# Binding a charged and aromatic surface on a NUDIX hydrolase

The site on this putative NUDIX hydrolase from Rhodocyclales posed a problem of mixed chemistry. Basic and acidic side chains lay among exposed aromatic rings, so a binder had to pair charges and cover nonpolar surface without burying polar groups unpartnered. Nothing here was measured at the bench: all structures and effects on binding were computational predictions.

The target sequence was: MTATQLSCGLLVINELGELLVGHSTGSRHWDLPKGLIEEAEDPANCALREAREEFGLMFGPEQLVDLGRHAYYRGKDLHLFTVRTSSAETRPDQCRCTSYFDHYATGKRVPEIDGFAWADDVQLDGWLAKNMRRLLLENGLLARARILAGIGQ

The starting design, a 66-residue minibinder, was: MDPVEEYLLEAFDIDQEEARDIAAEYAAAGGGDFDSPEARDFLRRYWSRDDIESFIRFMREYEEEQ

This is the structural model for those sequences.
């Protein structure tokens, strides 16, 4: 029997309601800071660790709003959190990935994430992978996250 | 349908021909080779790191149950 896997991630939302996303090096898609939970790790600490490692973001656990655990695809769930920031305080050009891999074809050590951006819903519809687009846009989780983060209040 | 192919189609933004080709290439190579730098570099074209890891875990558990 295959146990359901869990990744944890962070929806970083600015005053305009835009979502901070990163481009996975070499990939077709942009994604949240997210990754697989480690043994004995709680979901909030996982999301914060991934945000630190992949985006260079240093949020504290007191800033997070828990969005819960959601089915992502067969055998994999996401536990997501949201945090409100400002576009002046959190800047894509200052984000930095410190998680690296060895690119086989070139032999170079390259970052897991090679680009960062604030994205609105139009950009997200084109940039997100199908299951993340369904969860955040079609199923309304991003709209809920904005409300809980106080956007437009 | 091949369970590997089915998993790839559900999890990733690829078509059936792509899923079949990937499943044939890496399932035929003995499953464990998905964790090689070469295999990961190829898979990165389609998926983020944690989804690649999820696929590698799926393949390992699938093979253990054979």
């Amino acid at each position: 029997m295959t146990a359901t896997q869990l990744s944890c991630g962070l929806l970083v939302i600015n005053e305009l309601g835009e979502l901070l996303v990163g481009h996975s090096t070499g990939s077709r898609h942009w994604d949240l800071p997210k990754g697989l939970i480690e043994e004995a790790e709680d979901p909030a600490n996982c999301a914060l660790r991934e945000a630190r490692e992949e985006f260079g973001l240093m949020f504290g656990p007191e800033q997070l709003v828990d969005l819960g655990r959601h089915a992502y695809y067969r055998g994999k769930d996401l536990h997501l959190f949201t945090v409100r920031t400002s576009s002046a305080e959190t800047r894509p050009d200052q984000c930095r990935c410190t998680s690296y891999f060895d690119h086989y074809a070139t032999g170079k050590r390259v970052p897991e994430i090679d680009g960062f951006a604030w994205a609105d819903d139009v950009q997200l519809d084109g940039w997100l992978a199908k299951n993340m687009r369904r969860l955040l846009l079609e199923n309304g989780l991003l709209a809920r996250a904005r409300i809980l983060a106080g956007i437009g209040q | 349908m091949d369970p590997v192919e089915e998993y790839l189609l559900e999890a990733f933004d690829i078509d059936q021909e792509e899923a079949r080709d990937i499943a044939a290439e890496y399932a035929a190579a003995g499953g464990g080779d998905f964790d090689s730098p070469e295999a990961r570099d190829f898979l990165r074209r389609y998926w983020s790191r944690d989804d690649i890891e999820s696929f590698i875990r799926f393949m390992r558990e699938y093979e253990e149950e054979q």

Each step applied replacements to the working design, the best binder up to that point, and was judged against it.

## Helix 3 and the approach to helix 4

The first step, R44E in helix 3, was predicted to be severely damaging. Arginine had packed on target F101 and formed a salt bridge with target E112. Glutamate kept the packing and hydrogen-bonded to target H103, but lost the bridge. Placing an acid near E112 probably turned attraction into repulsion, and arginine was retained.

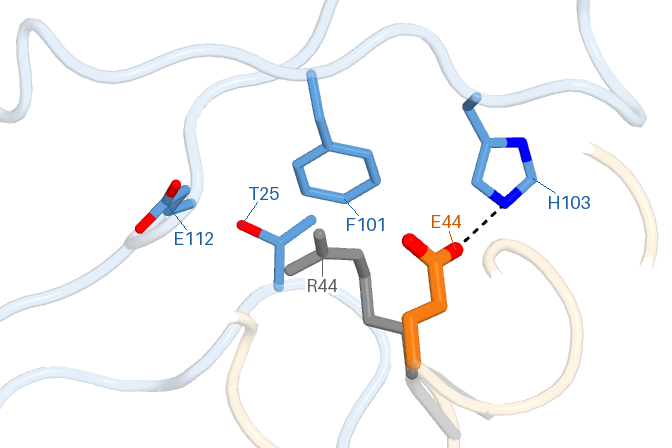
R44E with target T25, F101, H103 and E112; in the close-ups, old side chains are gray, new ones orange and target residues blue. Here and below, any dashes link polar atoms that lie close in one sampled model; some don't hold up in repeat predictions, and the text doesn't count them.

Together, I14V, D41H and S54T were predicted to be advantageous and entered the working design. Loop position 14 made no steady contact, while H41 in helix 3 kept the aspartate's packing on target Y104 but not on H103. In helix 4, T54 preserved the serine's side-chain hydrogen bonds to target Q5 and K76 and extended its packing to Q5 and Y73. Threonine's extra methyl group may have improved the fit, although its contribution was not isolated.

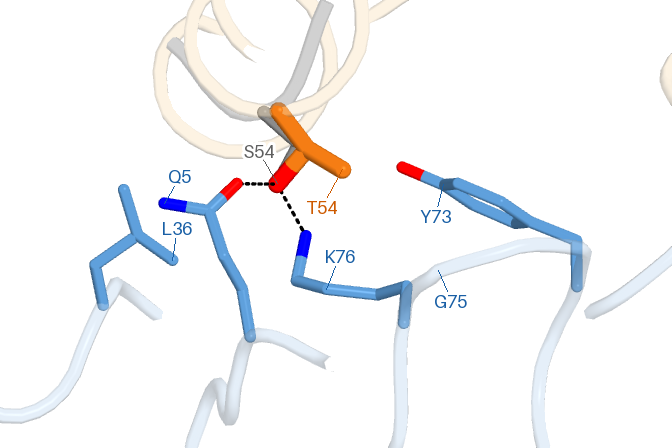
S54T with target Q5, L36, Y73, G75 and K76.

W47Q, in the loop before helix 4, was predicted to be advantageous and was carried forward. Tryptophan had only grazed target S27, and glutamine only grazed target Y73. Elsewhere, binder A11 gained packing on Y73 and binder D13 a hydrogen bond to target H29, while backbone bonds to S27 disappeared. Removing the bulky ring may have let neighboring segments settle differently.

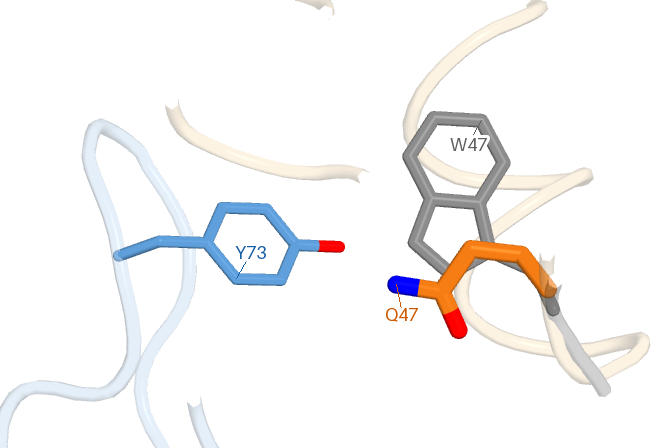
W47Q with target Y73.

## The helices flanking target Y73

For A29L, A39G and T54S, the prediction was severely damaging, and the set was discarded. No reliable binding mode emerged. The alanines, in helices 2 and 3, had made no steady target contact, whereas T54 had engaged target Q5 and K76. Since serine had already been accommodated there, the added bulk of leucine or the helix-weakening glycine seemed likelier causes.

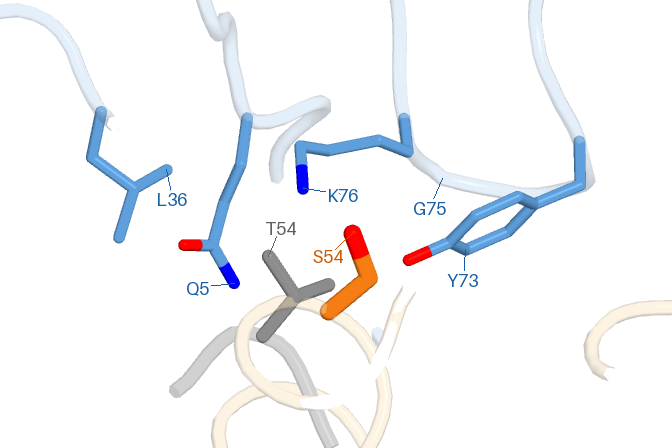
T54S, with the variant laid onto the earlier pose, beside target Q5, L36, Y73, G75 and K76.

Combining E6R, L9H and E10I in helix 1 with D51M in helix 4 was also predicted to be severely damaging. The binder could no longer be placed with confidence. E6 had lain near target R74 and E10 had formed a salt bridge with it, while L9 had bonded through its backbone to target K130. D51 had paired with target K34 and K76 and hydrogen-bonded to Y73. Stripping acids from this basic surface plausibly explained the result, without singling out one replacement.

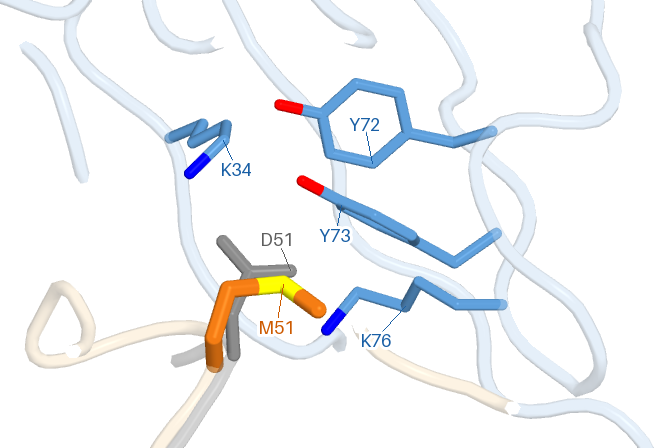
D51M with target K34, Y72, Y73 and K76.

A large, damaging effect was predicted for E10M, R44N and Q47M. M10 packed on target Y73 and R74 but could not keep the salt bridge. N44 retained a hydrogen bond to the backbone of target T25 while losing F101 and E112, and M47 made no steady contact. The new nonpolar packing apparently did not offset these losses, and the working design stood.

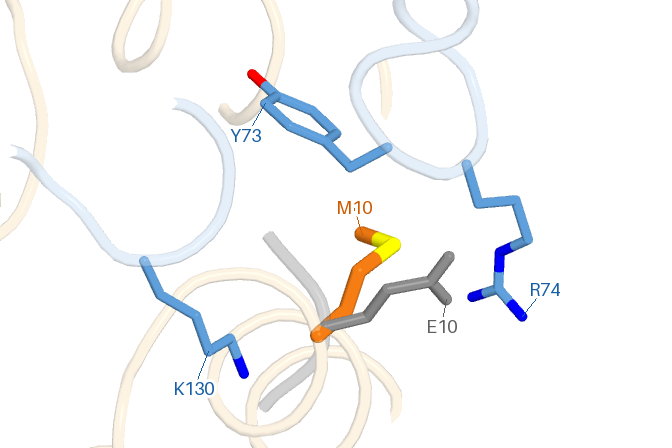
E10M with target Y73, R74 and K130.

Y7F, R49A and T54S were predicted to be tolerated, with no gain to justify keeping them. In helix 1, F7 packed on target Y73, which tyrosine had only brushed. In helix 4, A49 gave up arginine's hydrogen bond to target S99 and salt bridge with E112, while S54 hydrogen-bonded to target Q5 and K76. Binder R44 also lost its bridge to E112, so pairing with this acid appeared dispensable here, unless the new packing compensated.

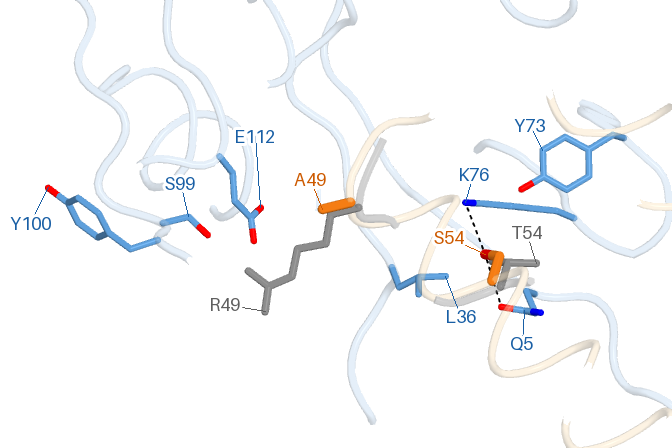
T54S and R49A with target Q5, L36, Y73, K76, S99, Y100 and E112.

## The edges and the central loop

On its own, E61T, late in helix 4, was predicted to be severely damaging and was rejected. Glutamate had hydrogen-bonded to the backbone of target T2; with threonine, no dependable complex was obtained. The shorter, β-branched side chain may have lacked the reach or weakened the helix, though so small a contact hardly explained the size of the effect.

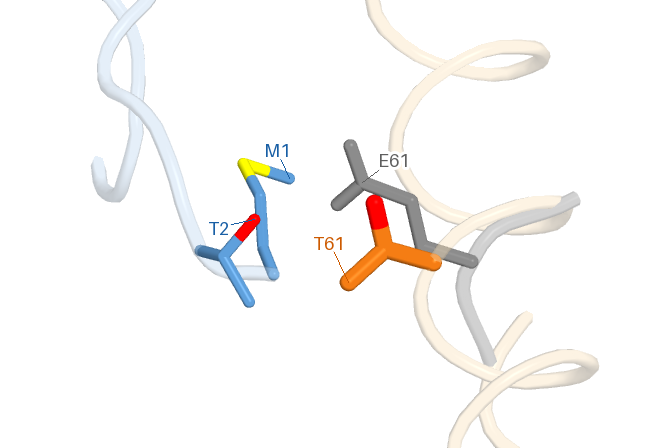
E61T, with the variant laid onto the earlier pose, beside target M1 and T2.

The step comprising E6V, H41T and Y46G was predicted to be heavily damaging. The binder adopted another orientation, with V6 against target Y104, far from the glutamate's former neighbor R74. In helix 3, H41 had packed on Y104 and Y46 on target R28, and neither successor held a contact. Losing both rings may have unseated this helix, so they were retained.

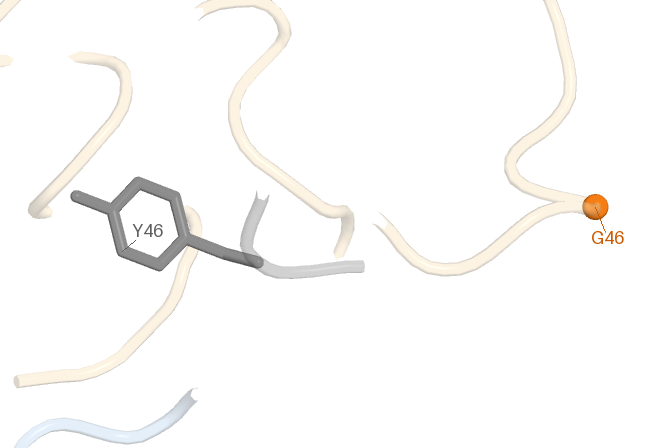
Y46G, with the old binder laid onto the new pose and no target residue close enough to draw.

S48D, R49A and R57D were likewise predicted to be severely damaging and were not kept. The binder shifted, leaving all three positions without steady contacts. Loop residue S48 had hydrogen-bonded to target S24 and D31, R49 had engaged target S99 and E112, and R57 in helix 4 had bonded to target Q5. Because R49A had been tolerated in another combination, suspicion fell on the new acids, particularly one introduced beside D31.

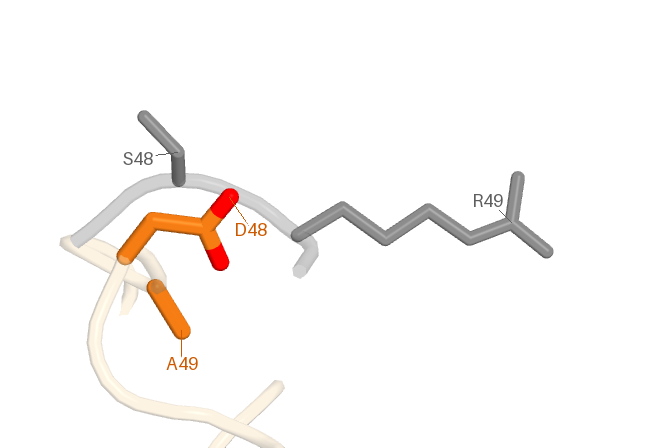
R49A and S48D, with the old binder laid onto the new pose and no target residue close enough to draw.

E25Q in helix 2 was predicted to be tolerated, leaving the working design unchanged. Neither side chain contacted the target steadily, consistent with a position indifferent to this charge. Binder E10 lost its packing and backbone-directed hydrogen bond at target R74 without evident cost.

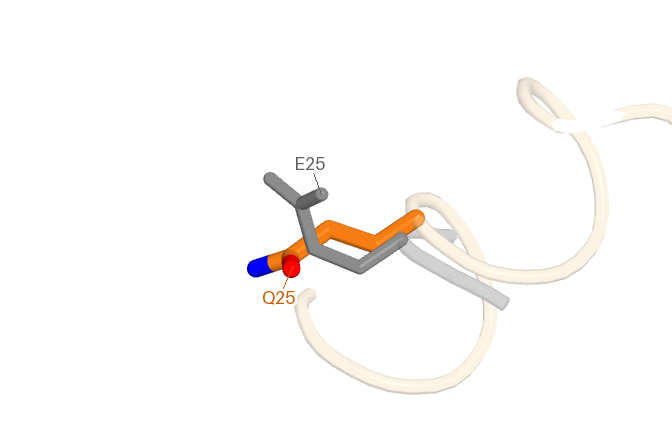
E25Q, with no target residue close enough to draw.

## The binding face of helix 4

Introducing A11L, D50Y, T54Q and R57Y was predicted to be severely damaging. No credible placement was found, and the set was dropped. A11 in helix 1 had packed on target Y73, and T54 and R57 on target Q5. D50 had bridged target K34 and K76 and hydrogen-bonded to S7. Every replacement added bulk, so crowding probably compounded the loss of charge.

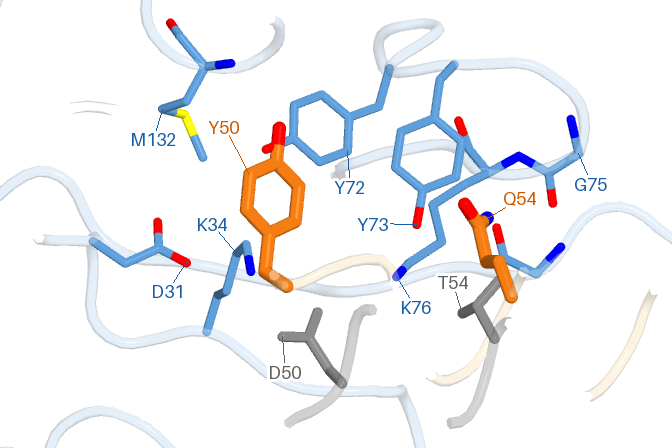
D50Y and T54Q, with the variant laid onto the earlier pose, beside target Q5, D31, K34, Y72, Y73, G75, K76 and M132.

E18D, R45T and T54D were predicted to be damaging and were set aside. In helix 2, the shorter D18 lost the salt bridge to target R28, while T45 in helix 3 preserved the backbone bond to that residue and packed on it. D54 gained a salt bridge with target K76, but that lysine already paired with binder D50 and D51. A further acid may have overcrowded the cluster with charge.

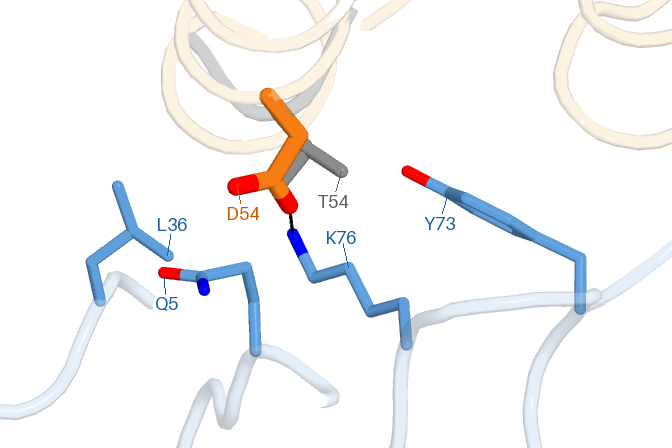
T54D with target Q5, L36, Y73 and K76.

An advantageous effect was predicted for I22V, E25Q, R57A and E64A, which joined the working design. Positions 22 and 25 in helix 2 and 64 in helix 4 made no steady target contact before or after. A57 surrendered arginine's hydrogen bond and packing on target Q5, and binder E18 lost its bridge to target R28. The contacts did not explain the gain, although alanine's preference for helices might have contributed.

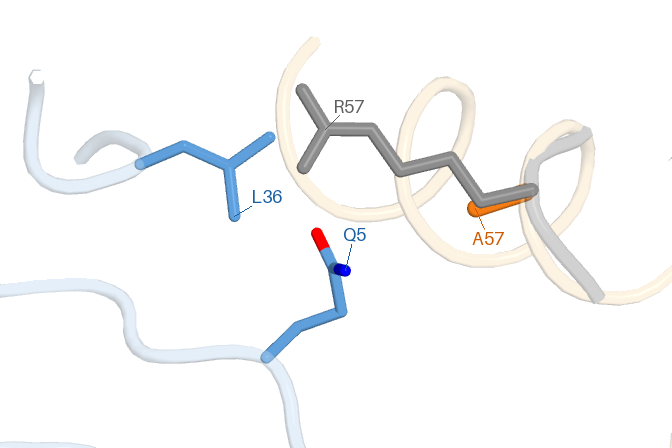
R57A with target Q5 and L36.

## The terminal helices and the first loop

E65M, at the end of helix 4, was predicted to be damaging and was not adopted. Glutamate had lightly touched target M1, whereas methionine found no steady partner. Binder E10 and D13 also lost packing on target R74 and H29. A polar residue may have suited this end better, but the local contacts said little.

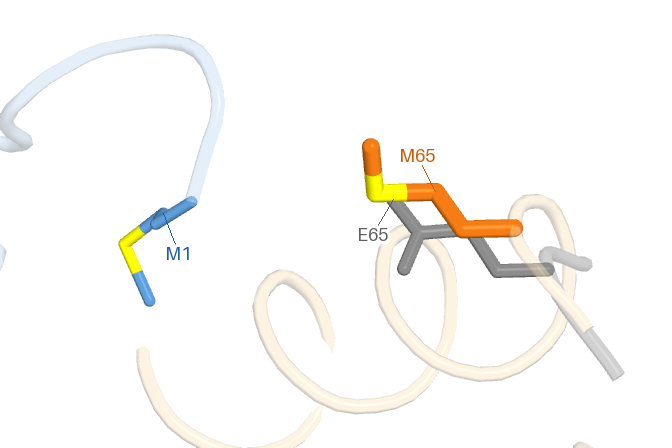
E65M with target M1.

With A11R, D13N and S48G, the predicted effect was severely damaging, and all three were rejected. The complex could not be modelled reliably. A11 had fitted against target Y73 and bonded through its backbone to N131, loop residue D13 had engaged target H29 and K130, and S48 had bonded to target S24 and D31. Extra bulk and positive charge near K130, or loss of the serine hydroxyl, could each have been responsible.

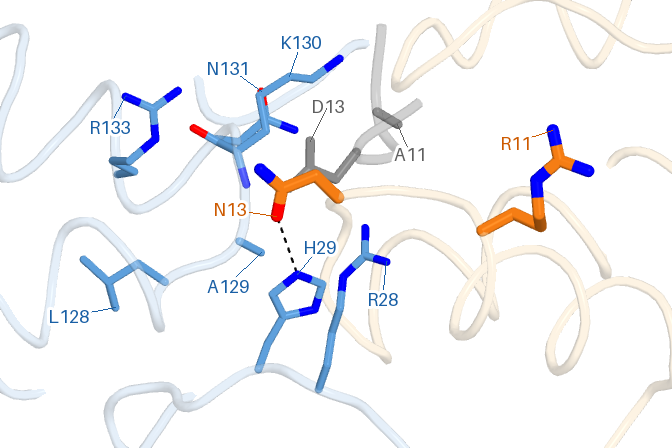
D13N and A11R with target R28, H29, L128, A129, K130, N131 and R133.

Y7M in helix 1 was predicted to be strongly damaging, so tyrosine stayed. It had only skirted target Y73 and R74, and methionine made no steady contact. Yet binder A11, S48 and R49 lost hydrogen bonds to target N131, S24 and S99, respectively. Given the earlier tolerance of phenylalanine, an aromatic ring here probably helped hold the binding face in shape.

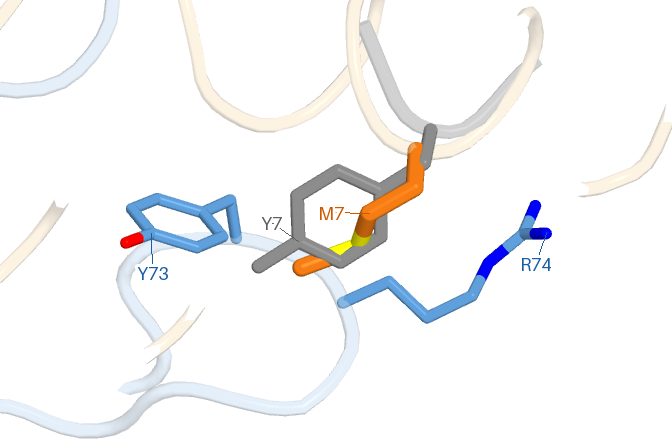
Y7M with target Y73 and R74.

## What the target wanted from a binder

The best design carried I14V, I22V, E25Q, D41H, W47Q, S54T, R57A and E64A. It was predicted to be a large improvement on the start, with a confidently modelled interface.

Its sequence was: MDPVEEYLLEAFDVDQEEARDVAAQYAAAGGGDFDSPEARHFLRRYQSRDDIETFIAFMREYEAEQ

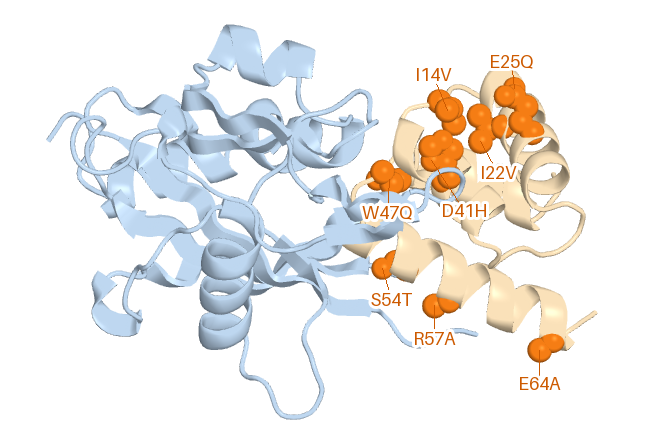
The whole final complex, with the target pale blue, the binder pale orange and side chains that differ from the start as orange spheres.

The predictions favored acids facing the target's basic residues: binder D50 and D51 against K34 and K76, and E6 and E10 against R74. Around these they favored compact side chains, with A11 on target Y73, a hydroxyl at 48 for target S24 and D31, and threonine or serine at 54 for target Q5 and K76. Binder D13 met target H29, and H41, R44 and Y46 covered target Y104, F101 and R28. Much of this rested on grouped replacements. Single replacements supported arginine at 44, glutamine over tryptophan at 47, glutamate at 61 and 65, and an aromatic ring at 7, whereas the arginines at 49 and 57 appeared expendable.

The predictions argued against an acid at 44 and, less directly, against acids at 48 or 54, bulk at 11 or 50, and trading the charges at 10 and 51 for nonpolar groups.